The target is a 2OG-Fe(II) oxygenase from Kangiellaceae.

Target sequence: MQQSSLCFGQSSEIIQLKDAEIELLPHFLPAEEGGNLFENLLEAVDWQSETIRIAGVERLVPRLTAWYGDKGASYTYSGVIHHPIPWSEQLLALKKRIEQVCQTSFNSALFNLYRDGRDSVAWHSDDEPELGAKPIIASLSLGAPRSLQLKHKKHKDLRHKLTLTSGSLLVMRGDTQRCWQHQVPKEPAITEPRINITFRNIVTNHK

Starting minibinder sequence: QESNLTRAARLFLIVLRRRLRRAAASGRPPPSFAEVMLEVALYSEDDREGIRTAFEAEVRRLRRLQ

In silico complex, binder last:
Amino acid sequence: MQQSSLCFGQSSEIIQLKDAEIELLPHFLPAEEGGNLFENLLEAVDWQSETIRIAGVERLVPRLTAWYGDKGASYTYSGVIHHPIPWSEQLLALKKRIEQVCQTSFNSALFNLYRDGRDSVAWHSDDEPELGAKPIIASLSLGAPRSLQLKHKKHKDLRHKLTLTSGSLLVMRGDTQRCWQHQVPKEPAITEPRINITFRNIVTNHK
Amino acid sequence: QESNLTRAARLFLIVLRRRLRRAAASGRPPPSFAEVMLEVALYSEDDREGIRTAFEAEVRRLRRLQ
């Protein structure tokens, strides 16, 4: 049996932060594979504009999105049932590889397209109740590098910054979402797009 | 003319064209450019004009196919 041909010297990096369990695999996808996936997804994904309500005003989310998932991962919002887009064969294969690394299953993936450095996501946590108490979040990055900033919710002096490069996988576990917020700030000098795929396990309501 | 757009504007045109084609395939009227104006306002003046021109050209193309 041939030994694994995974990248030599490639290992995960544990990010040492209080109240967090964060692992970065900077070369999860080889560069050629990551580049091909990026270009394919730019064309294949049905990117949508999204609005949110802030202080009674609807505002355009500064990025494009799509939501993929298992058929059973539907949820209801304001009396409307929302259904994810079914996985393609390519996305199922990718999900399986990520599940092996994370030692868990994922039933949904949120796709974010940052068209250039003007797109962003504000400070938040992935702590919605349907994600459970200690969610495992796997975030694959493709395309232009972008900064991810982290801050502790209670200890204002605890901050950290990561650069998320193409082909990298960031895995967040434990109390990370309960104790920390994260953002992708605007970076006006960046003119090239980034795709982020955030795999999550949504607790579904069965009938 | 489209080749003079930024990458971000060209990506958004792919999104807009897809929306127009889906509406046509479903027998729904296409959205007007006014309905996408909020999204287009995020771009420079040159990009906005290029996006508008391409959007209107796609609407005309789809109308001819019906």

All structures and binding changes here are computational predictions, not measurements.

## Mutant 1: Arg18Tyr

Problem: Arg18, in binder helix 1, hydrogen-bonds to the backbone of target Glu43 and rests against Asp46. Does Arg18Tyr improve predicted binding?

Solution: No, it makes predicted binding far worse. The mutant cannot be placed reliably, perhaps because a rigid ring fits poorly where a flexible chain lay.

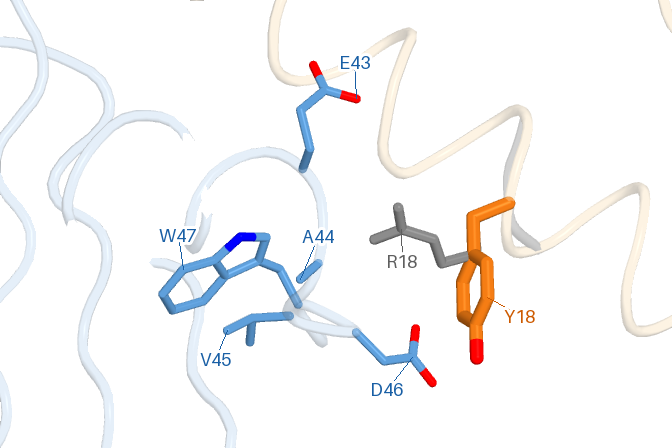
Arg18Tyr overlaid on the earlier pose, with the old side chain gray, the new one orange, and target residues including Glu43 and Asp46 blue. These views use one predicted model apiece and draw its polar contacts as dashes; some don't hold up in repeat predictions, and the text doesn't count them.

## Mutant 2: Arg18Ile

Problem: The start remains the reference, the best design so far. Suppose isoleucine replaces its Arg18, which touches target Glu43 and Asp46. Would that be an upgrade?

Solution: No, predicted binding is more of a wash, so arginine stays. The binder sits differently, with Ile18 against target Glu39, which may offset the lost contacts.

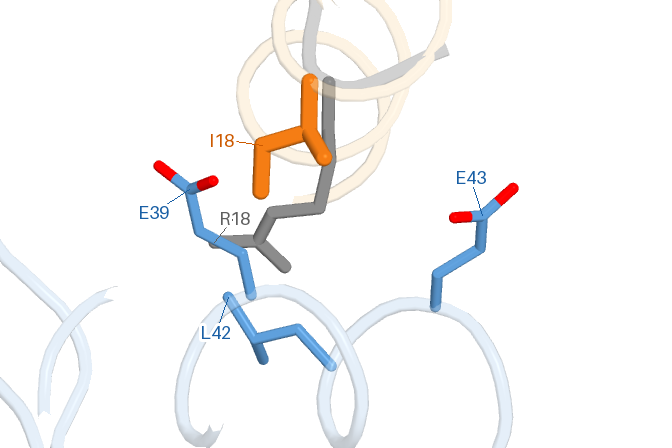
Arg18Ile near target Glu39, Leu42 and Glu43, with the old binder overlaid on the new pose.

## Mutant 3: Arg7Tyr

Problem: Arg7, in binder helix 1, forms salt bridges with target Glu39 and Glu192 and touches Pro193. Is Arg7Tyr predicted to gain or lose affinity?

Solution: It loses a great deal of predicted affinity, and no dependable arrangement emerges. A neutral ring probably suits this acidic patch poorly.

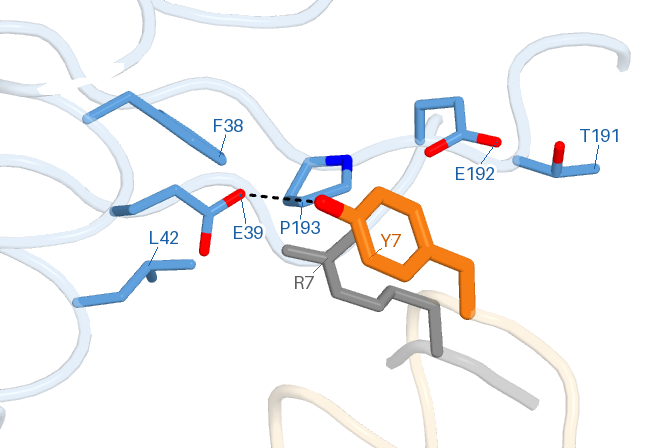
Arg7Tyr beside target Glu39, Glu192 and Pro193.

## Mutant 4: Tyr43Phe

Problem: Binder loop residue Tyr43 hydrogen-bonds to target Arg115. How does Tyr43Phe stack up against the reference?

Solution: It falls behind in predicted binding, and its placement is uncertain. Phenylalanine lacks the hydroxyl, so losing that hydrogen bond is the likely cost.

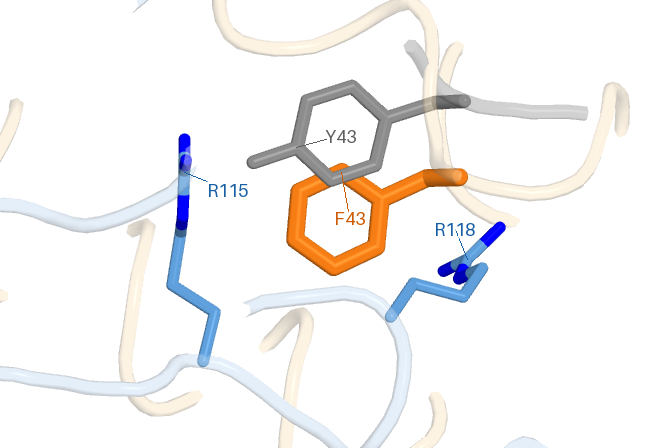
Tyr43Phe with target Arg115 and Arg118.

## Mutant 5: Glu39Leu

Problem: Glu39, in binder helix 2, hydrogen-bonds to target Ser49 and lies against it and Leu60. Does Glu39Leu improve modelled binding?

Solution: No, modelled binding is much worse, with no trustworthy pose. Leucine's side chain cannot hydrogen-bond, which suggests that polarity matters here.

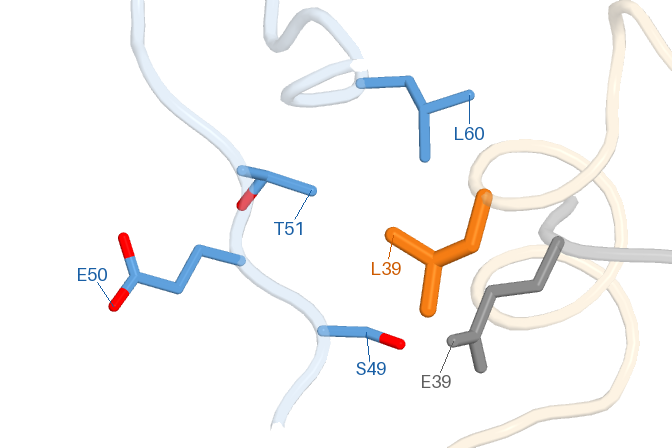
Glu39Leu near target Ser49 and Leu60.

## Mutant 6: Ala8Glu

Problem: Ala8, in binder helix 1, nestles against target Arg115 and Asp116. Would swapping in Ala8Glu be an upgrade?

Solution: No, it is a large predicted downgrade. The complex is not modelled reliably; glutamate may be too big for the space and repelled by target Asp116.

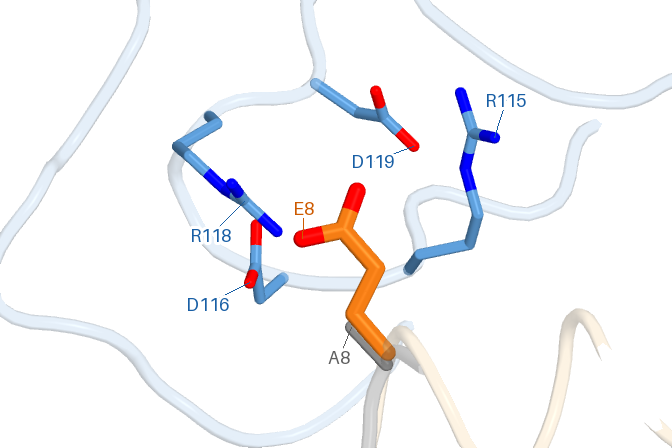
Ala8Glu overlaid on the earlier pose, beside target Arg115 and Asp116.

## Mutant 7: Arg7His

Problem: Binder Arg7 pairs with target Glu39 and Glu192 and leans on Pro193. Does Arg7His gain or lose predicted affinity?

Solution: Predicted affinity drops sharply, and the binder's position is in doubt. Histidine, like tyrosine, is a mostly uncharged ring where a long, positive chain seems preferred.

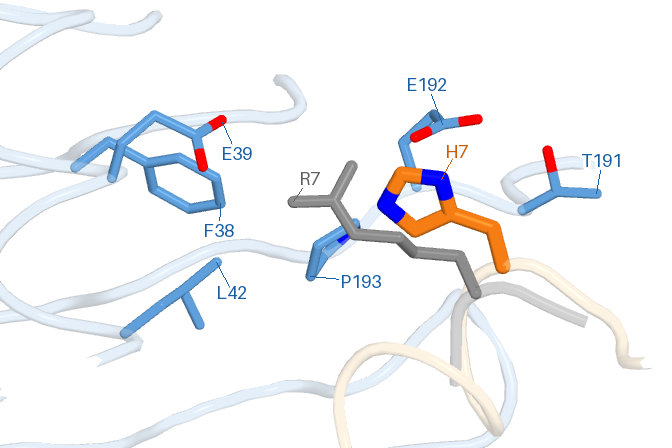
Arg7His with target Glu39, Glu192 and Pro193.

## Mutant 8: Phe12Met

Problem: Phe12, in binder helix 1, only grazes target Ser49, Leu64 and Arg115. How does Phe12Met compare with the reference?

Solution: It is far ahead in predicted binding and becomes the reference. Met12 merely brushes target Ser49 and Arg115, but binder Leu11 gains contact with target Leu113, while binder Arg22 loses its packing against target Asp46. The slimmer, flexible methionine may let the helix settle better.

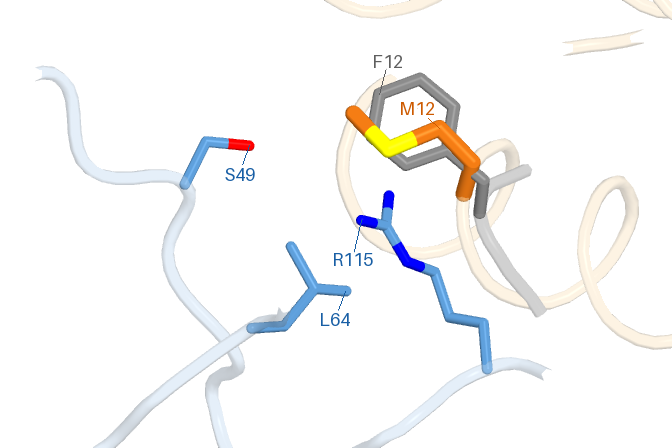
Phe12Met among target Ser49, Leu64 and Arg115.

## Mutant 9: Leu42Glu

Problem: Binder loop residue Leu42 hydrogen-bonds through its backbone to target Arg118. Does adding Leu42Glu improve predicted binding?

Solution: Yes, predicted binding improves, and the replacement joins Met12 in the reference. Glu42 makes the same backbone bond, so the contacts do not explain the gain. A negative charge near target Arg118 may help.

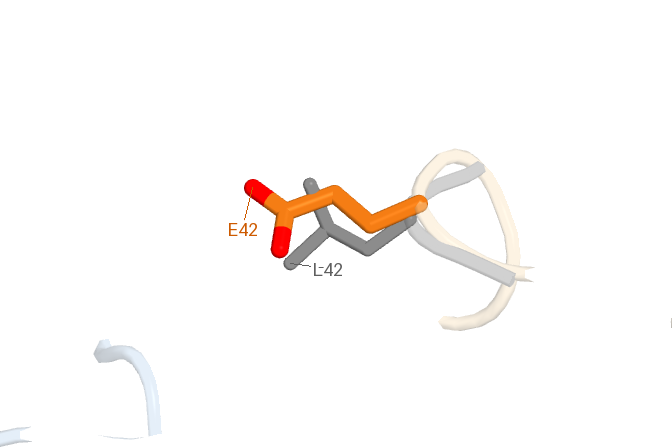
Leu42Glu in the binder, with no target residue close enough to be drawn.

## Mutant 10: Val15Leu

Problem: Val15, in binder helix 1, sits against target Trp47. Suppose Val15Leu is swapped in. Is that an upgrade?

Solution: No, it is a steep predicted downgrade. Leu15 still meets target Trp47, binder Met12 gains packing against target Arg115, and binder Glu42 forms a salt bridge with target Lys186. However, binder Tyr43 loses its hydrogen bond to target Arg115. The contacts alone do not account for so large a drop, though the extra bulk may strain the fit.

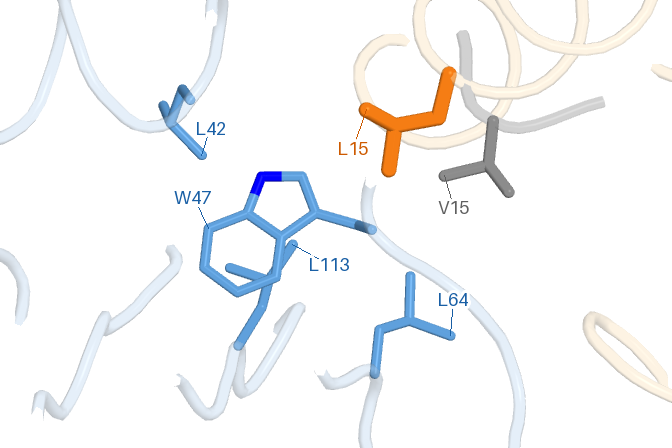
Val15Leu among target Leu42, Trp47, Leu64 and Leu113.

## Mutant 11: Leu11Val

Problem: Leu11, in binder helix 1, touches target Leu42, Arg115 and Pro193. Is Leu11Val expected to gain or lose affinity?

Solution: It gains predicted affinity and becomes the reference, keeping Met12 and Glu42. Val11 contacts target Leu42, Leu113 and Pro193. Binder Ile14 now reaches target Leu42 and Glu43, and binder Arg7 adds packing against target Glu192.

Hydrogen bonds are lost from binder Arg18 to the target backbone at Glu43 and Val45, and from binder Glu39 to target Ser49. The smaller side chain plausibly allows closer packing that outweighs these losses.

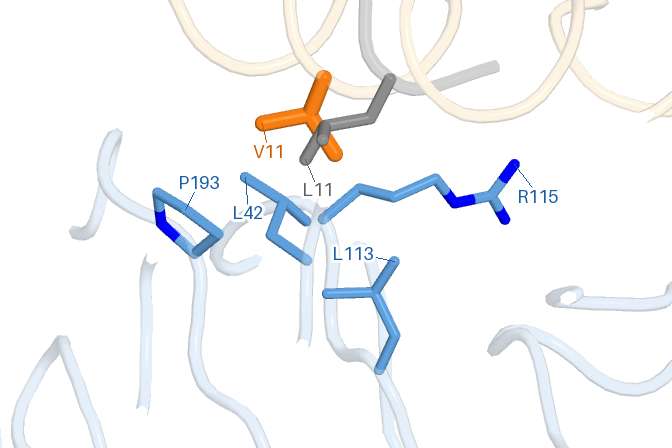
Leu11Val among target Leu42, Leu113, Arg115 and Pro193.

## Mutant 12: Val11Ile

Problem: Binder Val11 fits against target Leu42, Leu113 and Pro193. How does Val11Ile stack up against the reference?

Solution: It is behind in predicted binding. Ile11 keeps target Leu42 and Pro193 but loses Leu113, and the backbone of binder Glu39 loses its hydrogen bond to target Arg115. As with leucine, one extra carbon seems to hinder the fit.

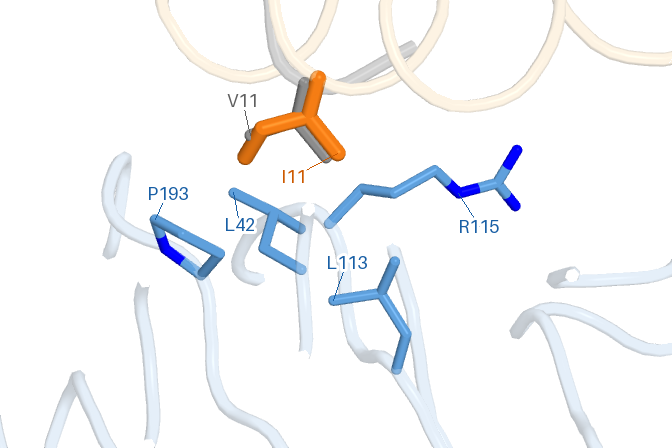
Val11Ile with target Leu42, Leu113 and Pro193.

## Mutant 13: Arg18Tyr

Problem: In the current reference, binder Arg18 touches target Ala44 and hydrogen-bonds to its backbone. Does Arg18Tyr improve predicted binding in this setting?

Solution: No, predicted binding is again far worse. Tyr18 only skims target Glu39 and Glu43. Binder Arg7 loses its salt bridge to target Glu39, and binder Arg22 loses both its salt bridge and its packing with target Asp46. The ring apparently disturbs contacts along the helix.

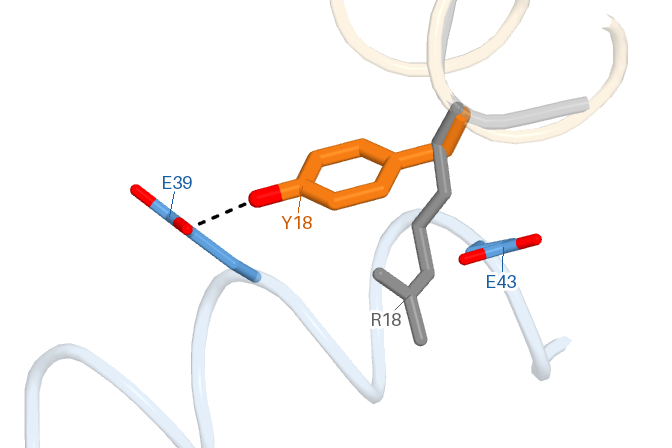
Arg18Tyr near target Glu39 and Glu43, with the old binder overlaid on the new pose.

## Mutant 14: Tyr43Phe

Problem: Binder Tyr43 now rests against target Arg118. Would Tyr43Phe be an upgrade here?

Solution: No, predicted binding is about even, so tyrosine stays. Phe43 hardly reaches target Arg118, but binder Leu38 gains contact with target Leu60, and binder Glu39 hydrogen-bonds to target Ser49. The hydroxyl probably matters less than in mutant 4 because this reference already lacks its bond to target Arg115.

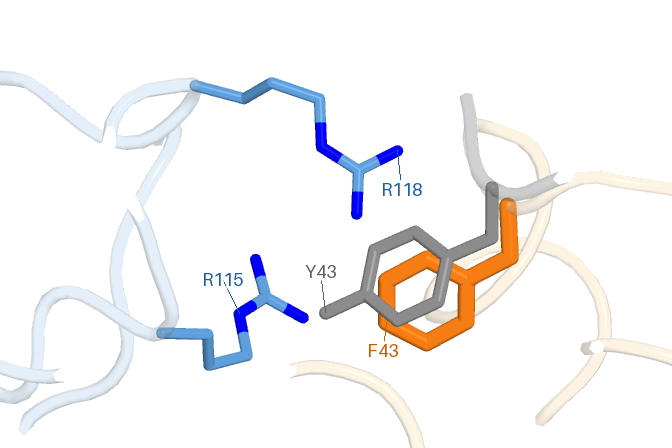
Tyr43Phe beside target Arg115 and Arg118.

## Mutant 15: Met12Arg

Problem: Binder Met12 lightly touches target Leu64 and Arg115. Does Met12Arg gain or lose modelled affinity?

Solution: Modelled affinity falls steeply, and no reliable pose emerges. Arginine may crowd the site and be repelled by target Arg115, so even a position with few contacts can be restrictive.

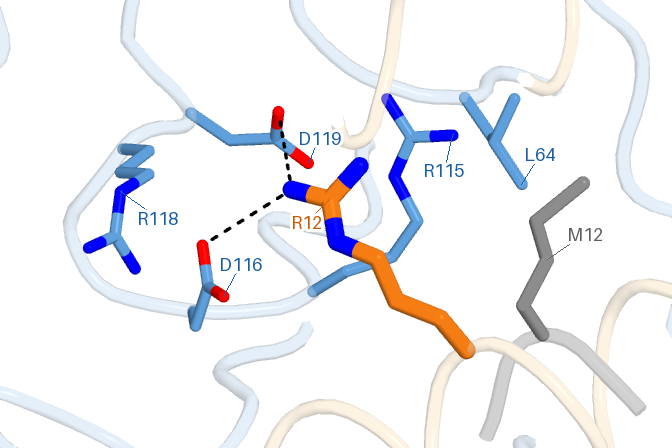
Met12Arg near target Leu64, Arg115 and Arg118.

## Mutant 16: Val11Tyr

Problem: Binder Val11 occupies the hydrophobic patch of target Leu42, Leu113 and Pro193. Where does Val11Tyr stand against the reference?

Solution: It is far behind in predicted binding and cannot be positioned with confidence. The ring is probably too large, consistent with valine outperforming both leucine and isoleucine.

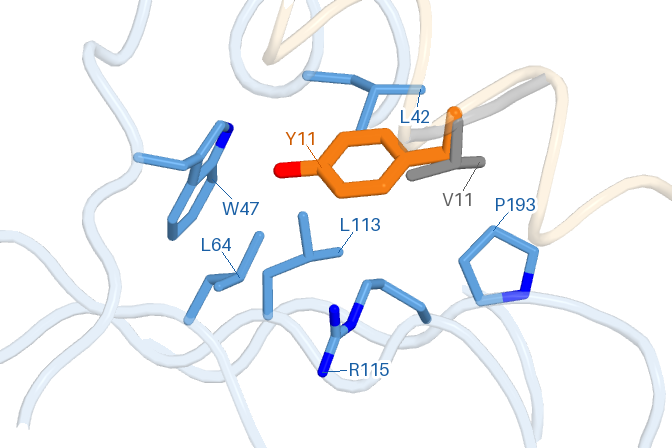
Val11Tyr overlaid on the earlier pose, among target Leu42, Trp47, Leu113 and Pro193.

## Mutant 17: Arg7Lys

Problem: Binder Arg7 forms salt bridges with target Glu39 and Glu192 and lies against Glu192 and Pro193. Does Arg7Lys improve predicted binding?

Solution: No, the prediction is roughly neutral, and arginine stays. Lys7 retains only the contact with target Pro193. Given the tyrosine and histidine results, a flexible, positive chain may matter more than the particular salt bridges.

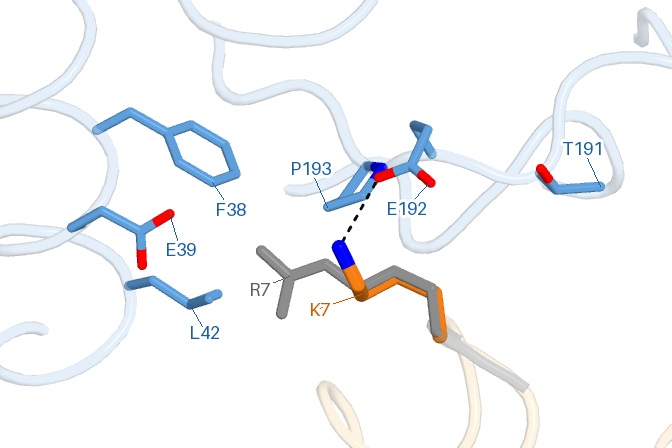
Arg7Lys beside target Glu39, Glu192 and Pro193.

## The resulting design

The best design carries Leu11Val, Phe12Met and Leu42Glu. Its interface is modelled with confidence, and its predicted binding is far better than that of the start.

Final sequence: QESNLTRAARVMLIVLRRRLRRAAASGRPPPSFAEVMLEVAEYSEDDREGIRTAFEAEVRRLRRLQ

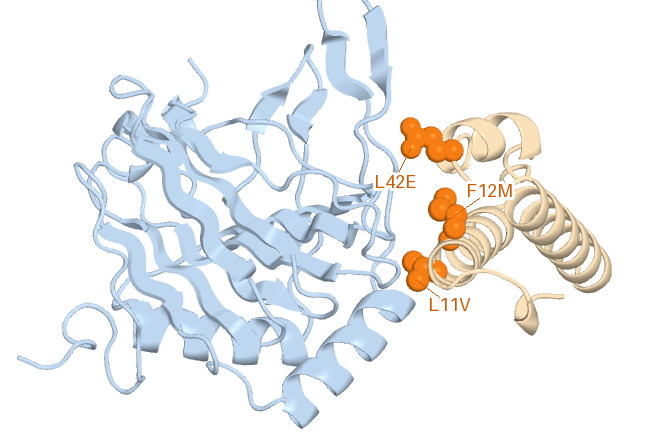
The final complex, with the target pale blue, the binder pale orange, and the side chains from Leu11Val, Phe12Met and Leu42Glu as orange spheres.

## What this target wants

The predictions favor an interface carried mainly by binder helix 1, with compact hydrophobic side chains at its center. Binder Val11 meets target Leu42, Leu113 and Pro193, binder Val15 meets target Trp47 and Leu64, and binder Ile14 adds packing alongside. Nearby on the binder, small Ala8 and flexible Met12 are preferred.

Around that center, the favored residues are polar. Binder position 7 suits arginine or lysine facing the target's glutamates, while binder Arg18 and Arg19 bond to the target backbone and binder Arg22 pairs with target Asp46. Positions 14, 19 and 22 are never varied, so their roles rest on contacts alone. Elsewhere in the binder, glutamate is preferred to leucine at 39 and 42, and tyrosine is the safer choice at 43.

The predictions disfavor rings at binder positions 7, 11, 12 and 18, enlarging either central valine, and placing glutamate at 8 or arginine at 12.